The target is the thiosulfate oxidation carrier protein SoxY from Methylomonas.

Target sequence: MQRRNFIRHLISLTLIPPFLQPRLAHAAWPSEHFAGGDFASRFEQLFGGQTIIDSPEINITLPDIAENGAVVPITIDSELERIERLYIWVEKNPTPLAAEFELSPEIAVFLTARIKMAESCNVVVIARQGQRLLRNQQWVKVMQGGCGTG

Starting nanobody, numbered sequentially along the chain: QVQLQESGGGLVQAGGSLRLSCAASGRTISTYHMGWFRKAPGKEREFVAAIIVEGDSTYYADSVKGRFAFSRDNAKNTVYLQMNSLKPEDTAVYYCVAVDSDGVFLRSANPDGYWGQGTQVTVSS

Backbone model:
């Protein structure tokens, strides 16, 4: 359980609260959220009945053209406060929800990741701020599709 | 795996400058997102700066923006944090982190990252 030397070094060098660990980054995706289907149907299933507000304060950095859709870099940053959860959708993927992150609401948003894109489409970012859903999106041209390529 | 060693910390008067270095071994850092975090007494660890693989784009915490500059030297397998106009509130242990470009870099936590041991920066008034 507790490895004394490892824990002492982590405590003295970095103090990372357990709830800030990226369990959601590598192990925390609800299986039903990542079910296959069309974007509109999956999006409605997760967010139906909720008001979504367009927010240019969510900064999305994506290439204009992705040469290889299997490995598309995305950076999301925002000065918006109290963002609890972030969703990355790729409209034309067989599984449209590409990633879901639980974030610390006390810290401004910054993350970078890699996503797959099957074809040219919008990447839609949804941020949950309490009871509010905020959206921004960016269209990406994909030269070589990435879904199904491992 | 990547091993990181920070250096360049020390004691400096307010308004002064320091340059931190983070030298990597084991792997080249050209395919790694790199970051600096700091831990001050009585405070939680906080994000300072990131330099990401894509275009060596840099991102800064608001508290250091305009005063700190993050750079990467792939030939020396080293990243640098130039810290100017230092304030007493910049006093902390500074940690370097490397995250593989296929991984997720987070402003709050990077448990899959490779962390250095830290270097102390003390800014006297």
């Amino acid at each position: 359980m507790q490895r004394r030397n490892f824990i002492r070094h982590l405590i003295s060098l970095t103090l990372i609260p357990p709830f800030l660990q990226p369990r959601l980054a590598h192990a925390a995706w609800p299986s039903e959220h990542f079910a296959g289907g069309d974007f509109a149907s999956r999006f409605e299933q997760l967010f139906g009945g909720q008001t979504i507000i367009d927010s240019p304060e969510i900064n999305i950095t994506l290439p204009d053209i992705a040469e290889n859709g299997a490995v598309v870099p995305i950076t999301i940053d925002s000065e918006l406060e109290r963002i609890e959860r972030l969703y990355i959708w790729v409209e034309k993927n067989p599984t449209p929800l590409a990633a879901e992150f639980e974030l610390s609401p006390e810290i401004a948003v910054f993350l970078t990741a890699r996503i797959k894109m099957a074809e040219s489409c919008n990447v839609v970012v949804i941020a949950r701020q309490g009871q509010r859903l905020l959206r921004n999106q960016q269209w990406v041209k994909v030269m070589q599709g990435g879904c199904g390529t491992g | 795996q990547v091993q990181l060693q920070e250096s360049g910390g020390g004691l400096v008067q307010a308004g002064g400058s320091l340059r931190l270095s983070c030298a990597a071994s084991g792997r080249t850092i050209s395919t790694y997102h790199m970051g600096w975090f700091r831990k001050a007494p009585g405070k939680e660890r906080e994000f300072v700066a990131a330099i990401i693989v894509e275009g060596d784009s840099t991102y800064y915490a608001d508290s250091v923006k305009g005063r700190f500059a993050f750079s990467r030297d792939n030939a020396k397998n080293t990243v640098y944090l130039q810290m100017n106009s230092l304030k007493p509130e910049d006093t902390a242990v500074y940690y370097c982190v490397a995250v593989d470009s296929d991984g997720v870099f987070l402003r709050s936590a990077n448990p899959d990252g490779y962390w250095g041991q830290g270097t102390q920066v003390t800014v006297s008034s």

Every structure and binding outcome here is a prediction, with no experimental measurement behind it.

Step 1 changes the binder's CDR2 with V53→H and E54→M, which together probably impair binding. V53 has no steady contact, but E54 rests against target P73 and forms a salt bridge with target R114, which neutral methionine cannot do. The variant has no reliable pose, so that explanation is an inference. The starting design remains the reference, meaning the best design so far.

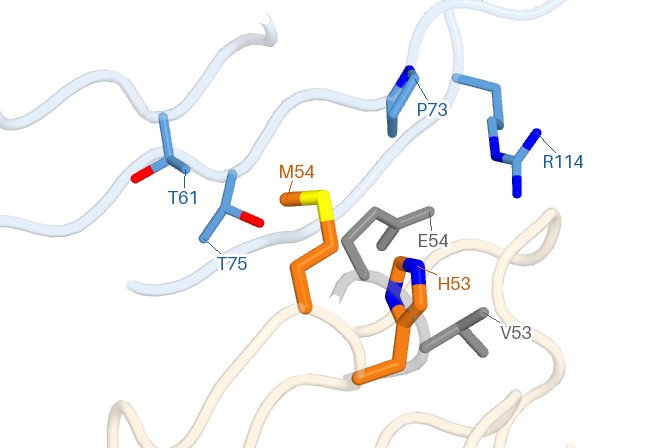
E54→M and V53→H near target T61, P73, T75 and R114, with old side chains gray, new ones orange and target residues blue. Here and below, any dashes link polar atoms that lie close in one sampled model; only those that persist from model to model count as bonds in the text.

Step 2 tries V104→G and F105→L in CDR3, and binding is expected to decrease relative to the reference. V104 packs against target F101, while F105 covers target F110 and T112 and forms a backbone hydrogen bond with T112. Both changes remove hydrophobic surface, and glycine may also loosen the loop. No convincing pose emerges, and neither change is kept.

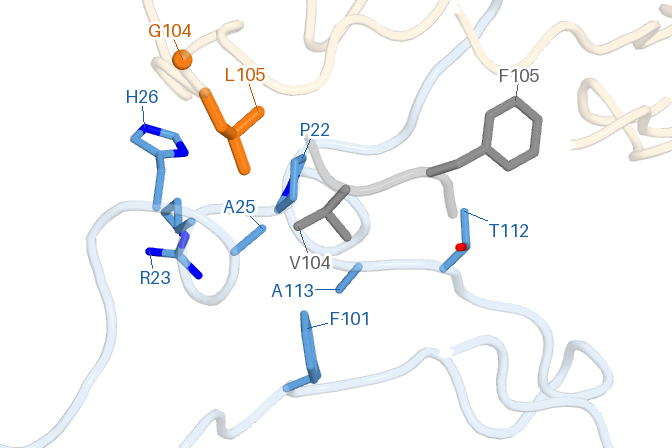
F105→L and V104→G laid onto the earlier pose, near target H26, F101, T112 and A113.

In step 3, the binder carrying F105→L and S108→K computationally binds less well than the reference. Leucine again replaces the ring lying on target F110, and a long, charged lysine replaces a serine that only grazes target I107. With the pose uncertain, either could be responsible, and both are dropped.

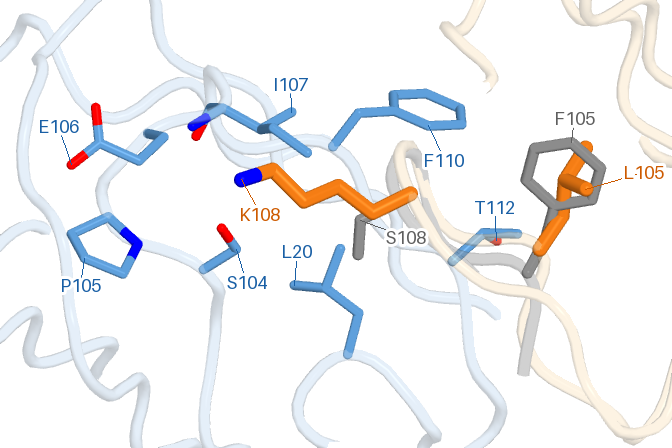
F105→L and S108→K laid onto the earlier pose, near target S104, I107, F110 and T112.

Step 4 makes one CDR3 change, A109→N, and this variant ranks above the reference for predicted binding. Neither alanine nor asparagine touches the target steadily. The pose shifts, but the contacts do not explain the gain. The N109 design becomes the reference.

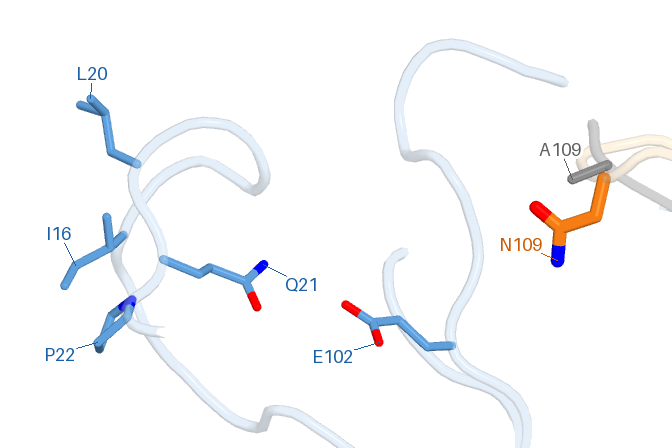
A109→N, with target I16, L20, Q21, P22 and E102.

Step 5 pairs H33→N in CDR1 with E54→S: a probable large impairment. H33 packs against target T112, and asparagine offers less surface for that. Serine cannot supply the charge that E54 presents to target R114. These are plausible costs, though the variant yields no trustworthy pose in which to check them. The reference stands.

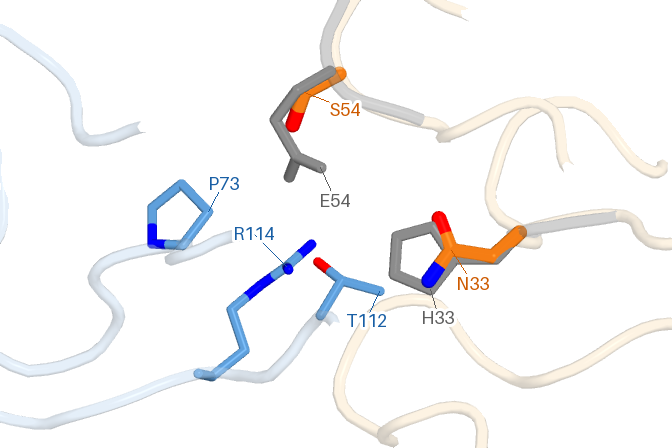
E54→S and H33→N laid onto the earlier pose, near target P73, T112 and R114.

Step 6 introduces S101→Q and L106→M in CDR3, which probably improve binding greatly. Q101 keeps the hydrogen bond from its backbone to target R114, and the longer residue now also packs against that arginine. M106 sits on target L111 as leucine did, and its flexible chain may fit there more easily. The credit cannot be divided, and both changes enter the reference.

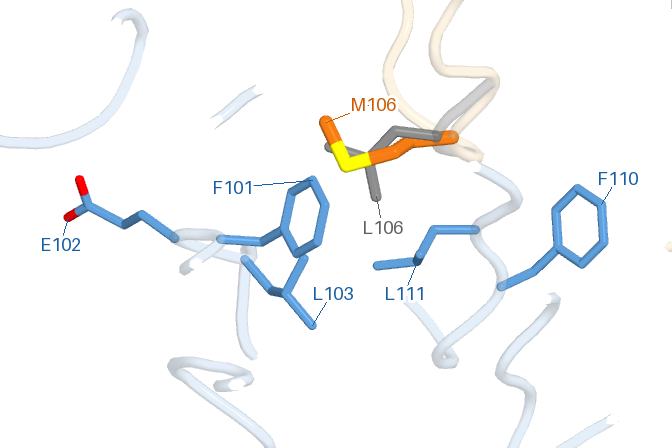
L106→M beside target F101, L103, F110 and L111.

Step 7 combines Y59→W in CDR2 with the reversion N109→A, and binding is expected to increase over the reference. Y59 lies against target D77 and F110. In a shifted pose, W59 covers both and T75 too, suggesting that a broader ring suits this strand surface. Binder S108 also settles against target I107, while position 109 still has no steady contact. Tryptophan is not tested alone, and both changes carry forward.

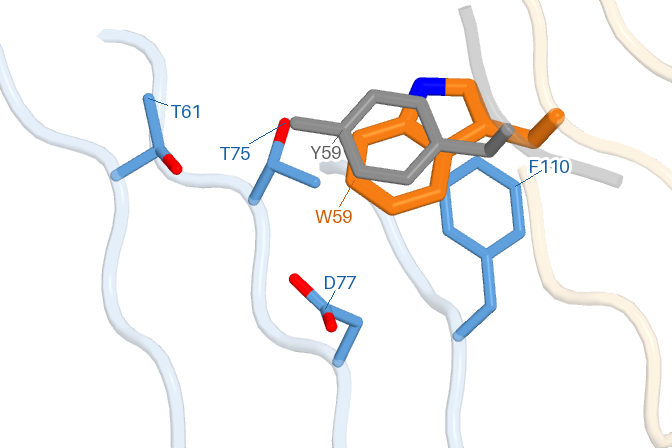
Y59→W beside target T61, T75, D77 and F110.

In step 8, the binder with F105→Y and N110→H, both in CDR3, is computed to bind far less well than the reference. Y105 retains the packing on target F110 and the backbone bond to T112, and binder position 110 has no steady contact before or after. The pose moves, and S108 comes off target I107. The added hydroxyl may be poorly accommodated, but the contacts explain little of so large a drop. Both changes are discarded.

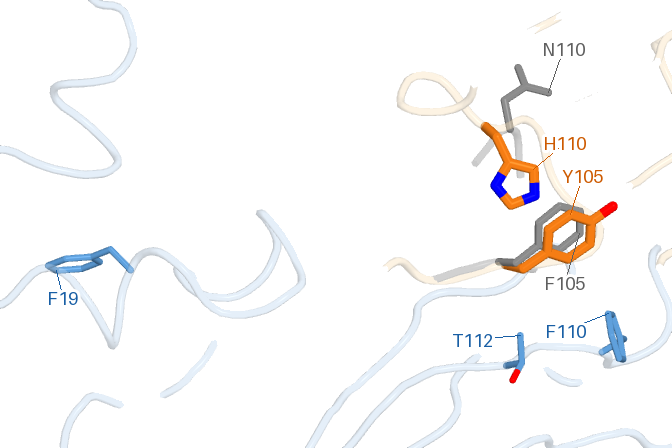
F105→Y and N110→H, with target F19, F110 and T112.

Step 9 tests E54→D and, in CDR3, R107→V, a variant that ranks far below the reference for predicted binding. D54 preserves both the P73 contact and the R114 salt bridge. V107 keeps arginine's packing on target I107 and F110 and its backbone bond to F110, but loses A108. As the pose shifts, binder Q101 stops packing on R114 and S108 on I107. The shorter side chains may disturb the fit at both ends of the site. Neither is retained.

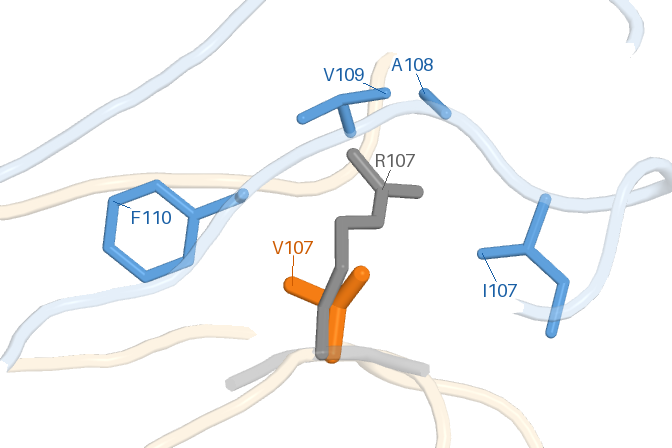
R107→V beside target I107, A108, V109 and F110.

Step 10 applies D102→R and N110→W in CDR3: probably a large impairment. D102 forms a second salt bridge with target R114. Arginine puts a like charge there and makes no steady contact, and W110 finds no partner either. Q101 gains a hydrogen bond to R114 in the altered pose, apparently too little to compensate. The charge reversal is a likely but unisolated cause, and the reference is unchanged.

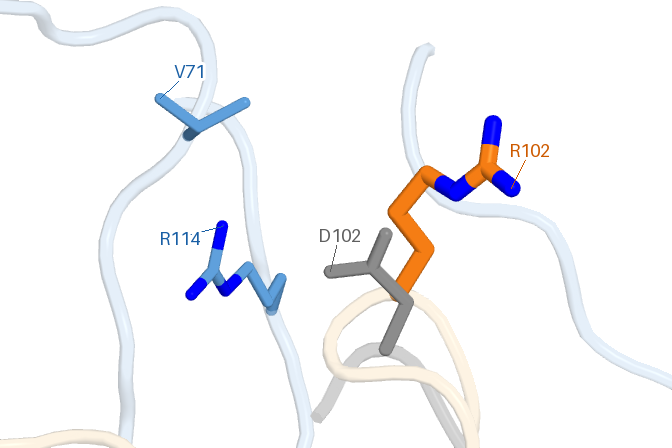
D102→R near target V71 and R114.

Step 11 brings A109→V and P111→E into CDR3, and they probably weaken binding. Neither original residue contacts the target steadily, nor does V109, and E111 merely brushes target A25. The pose shifts and S108 loses its packing on target I107. Removing proline may relax a useful loop shape. The pair is set aside.

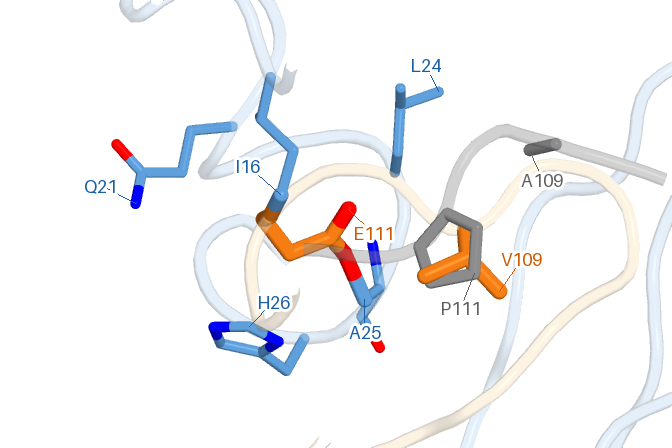
P111→E and A109→V, with the old binder laid onto the new pose, near target Q21, L24, A25 and H26.

Step 12 makes I52→V in CDR2 and S108→T, and binding is expected to fall far below the reference. I52 lightly touches target T75, F110 and T112, and the shorter valine loses T75. S108 packs on target I107 and hydrogen-bonds through its backbone to target S104, whereas T108 only skims both. Threonine's extra methyl may not fit against this target loop. Neither change survives.

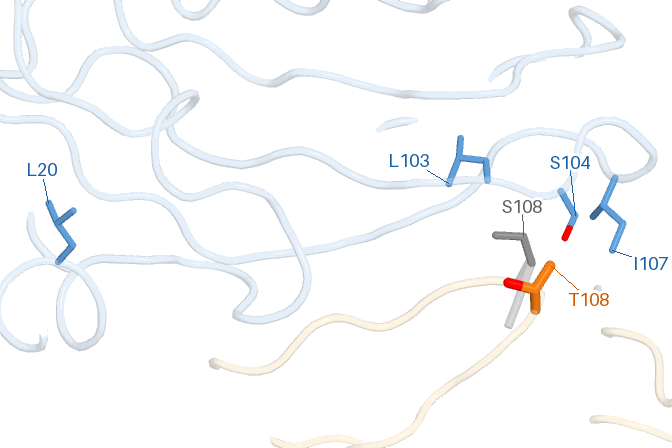
S108→T beside target L20, L103, S104 and I107.

In step 13, the binder carrying F105→N alone is computed to bind much less well than the reference. N105 hydrogen-bonds to the backbone of target A108 and F110, but gives up the ring packing on F110 and the backbone bond to T112. In the new pose, binder F47 and I52 pack on F110 and H33 hydrogen-bonds to T112, while E54 loses its salt bridge to R114 and Q101 loses both its contacts there. The phenylalanine seems to hold the binder in register along the strand, and it stays.

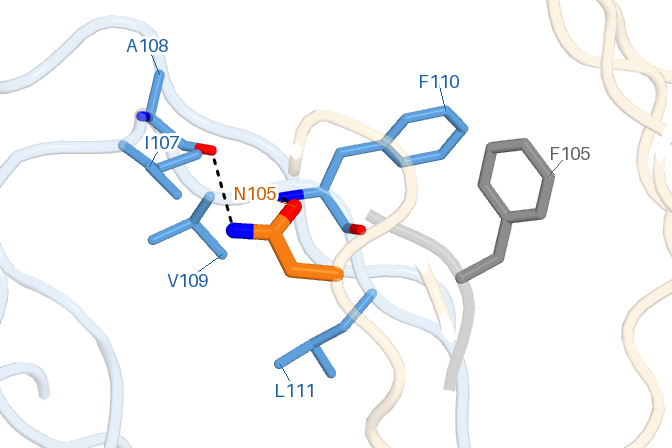
F105→N, with the old binder laid onto the new pose, beside target I107, A108, V109, F110 and L111.

Step 14 tries A50→L in CDR2, which ranks below the reference for predicted binding. Both residues pack on target F110, but with leucine the pose moves and binder R107 loses target A108. The larger side chain probably crowds a space that alanine already fills, so A50 remains.

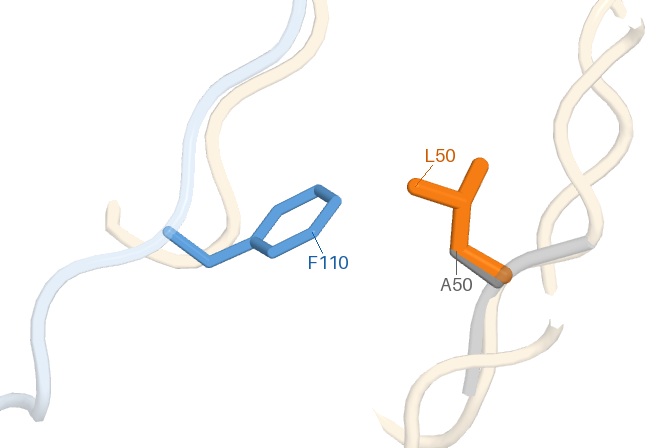
A50→L beside target F110.

Step 15 reverses a CDR3 charge with D112→K: a probable wash. Neither residue contacts the target steadily, which fits the indifference to charge, although the pose does shift. The reference keeps D112.

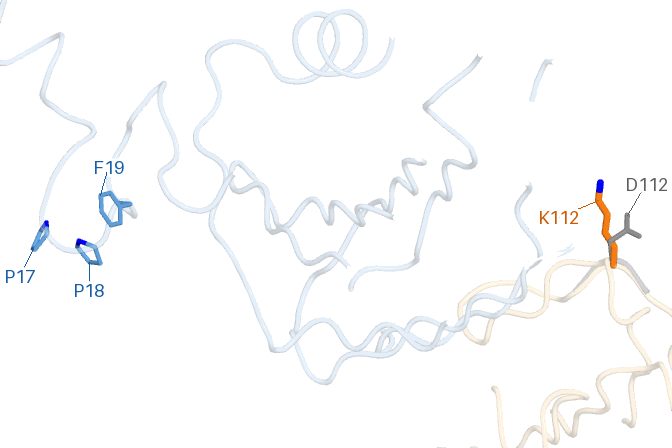
D112→K, with target P17, P18 and F19.

Step 16 combines R107→N and N110→E, which probably improve binding. N107 keeps the packing on target I107 and F110 and the backbone bond to F110. It no longer packs on A108, but adds hydrogen bonds to the backbone of A108 and F110, something valine's side chain could not offer. E110 has no steady contact. The pose shifts so that binder F47 packs on F110, D102 on R114 and S108 on L103, while Q101 stops packing on R114 and S108 on I107. The new hydrogen bonds are a plausible explanation, though not an isolated one, and both changes are kept.

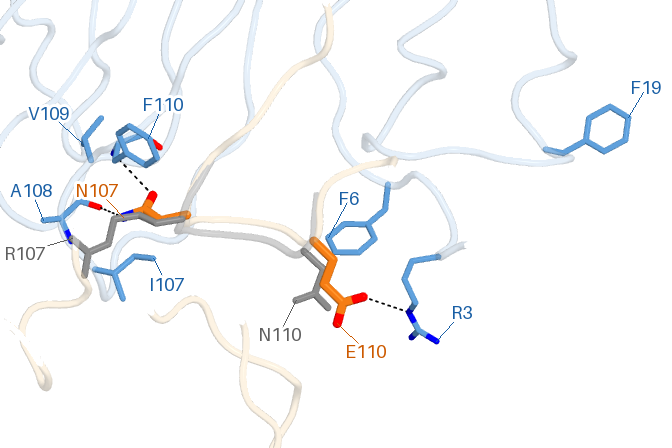
R107→N and N110→E, with target I107, A108, V109 and F110.

This design is the best overall. It carries Y59→W, S101→Q, L106→M, R107→N and N110→E, has a confidently modelled interface, and is predicted to bind far better than the starting nanobody.

Final sequence: QVQLQESGGGLVQAGGSLRLSCAASGRTISTYHMGWFRKAPGKEREFVAAIIVEGDSTWYADSVKGRFAFSRDNAKNTVYLQMNSLKPEDTAVYYCVAVDQDGVFMNSAEPDGYWGQGTQVTVSS

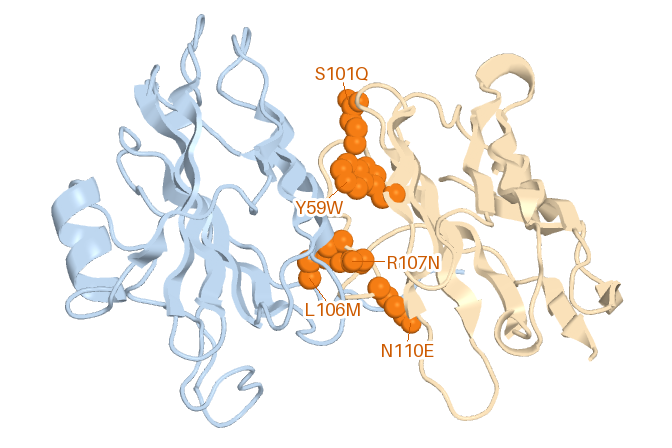
The final complex, with the target pale blue, the binder pale orange and side chains that differ from the start as orange spheres.

The predictions favor a binder that runs CDR3 along the target's V109 to R114 strand, with backbone hydrogen bonds from binder 105 to T112 and from binder 107 to F110. Target F110 is the hydrophobic center, surrounded by binder F47, A50, I52, W59, F105 and N107. The best-supported choices there, each tested alone, are phenylalanine at 105 and a small residue at 50.

Around that center, the favored designs place acidic E54 and D102 against target R114, with Q101 bonding to it through its backbone. They have a broad aromatic at 59 over target T75 and D77, H33 on T112, and hydrophobic V104 and M106 on F101, with M106 also covering L111. At the target's S104 to A108 loop, they use a short amide at 107 and a small serine at 108. Most of these preferences come from paired changes and are less certain.

The predictions argue against removing or reversing the negative charge near R114, replacing F105, and adding bulk at binder 50 or 108. Binder positions 109 to 112 make almost no contact, yet changes there can move the pose and the predicted binding, so they cannot be assumed free to vary.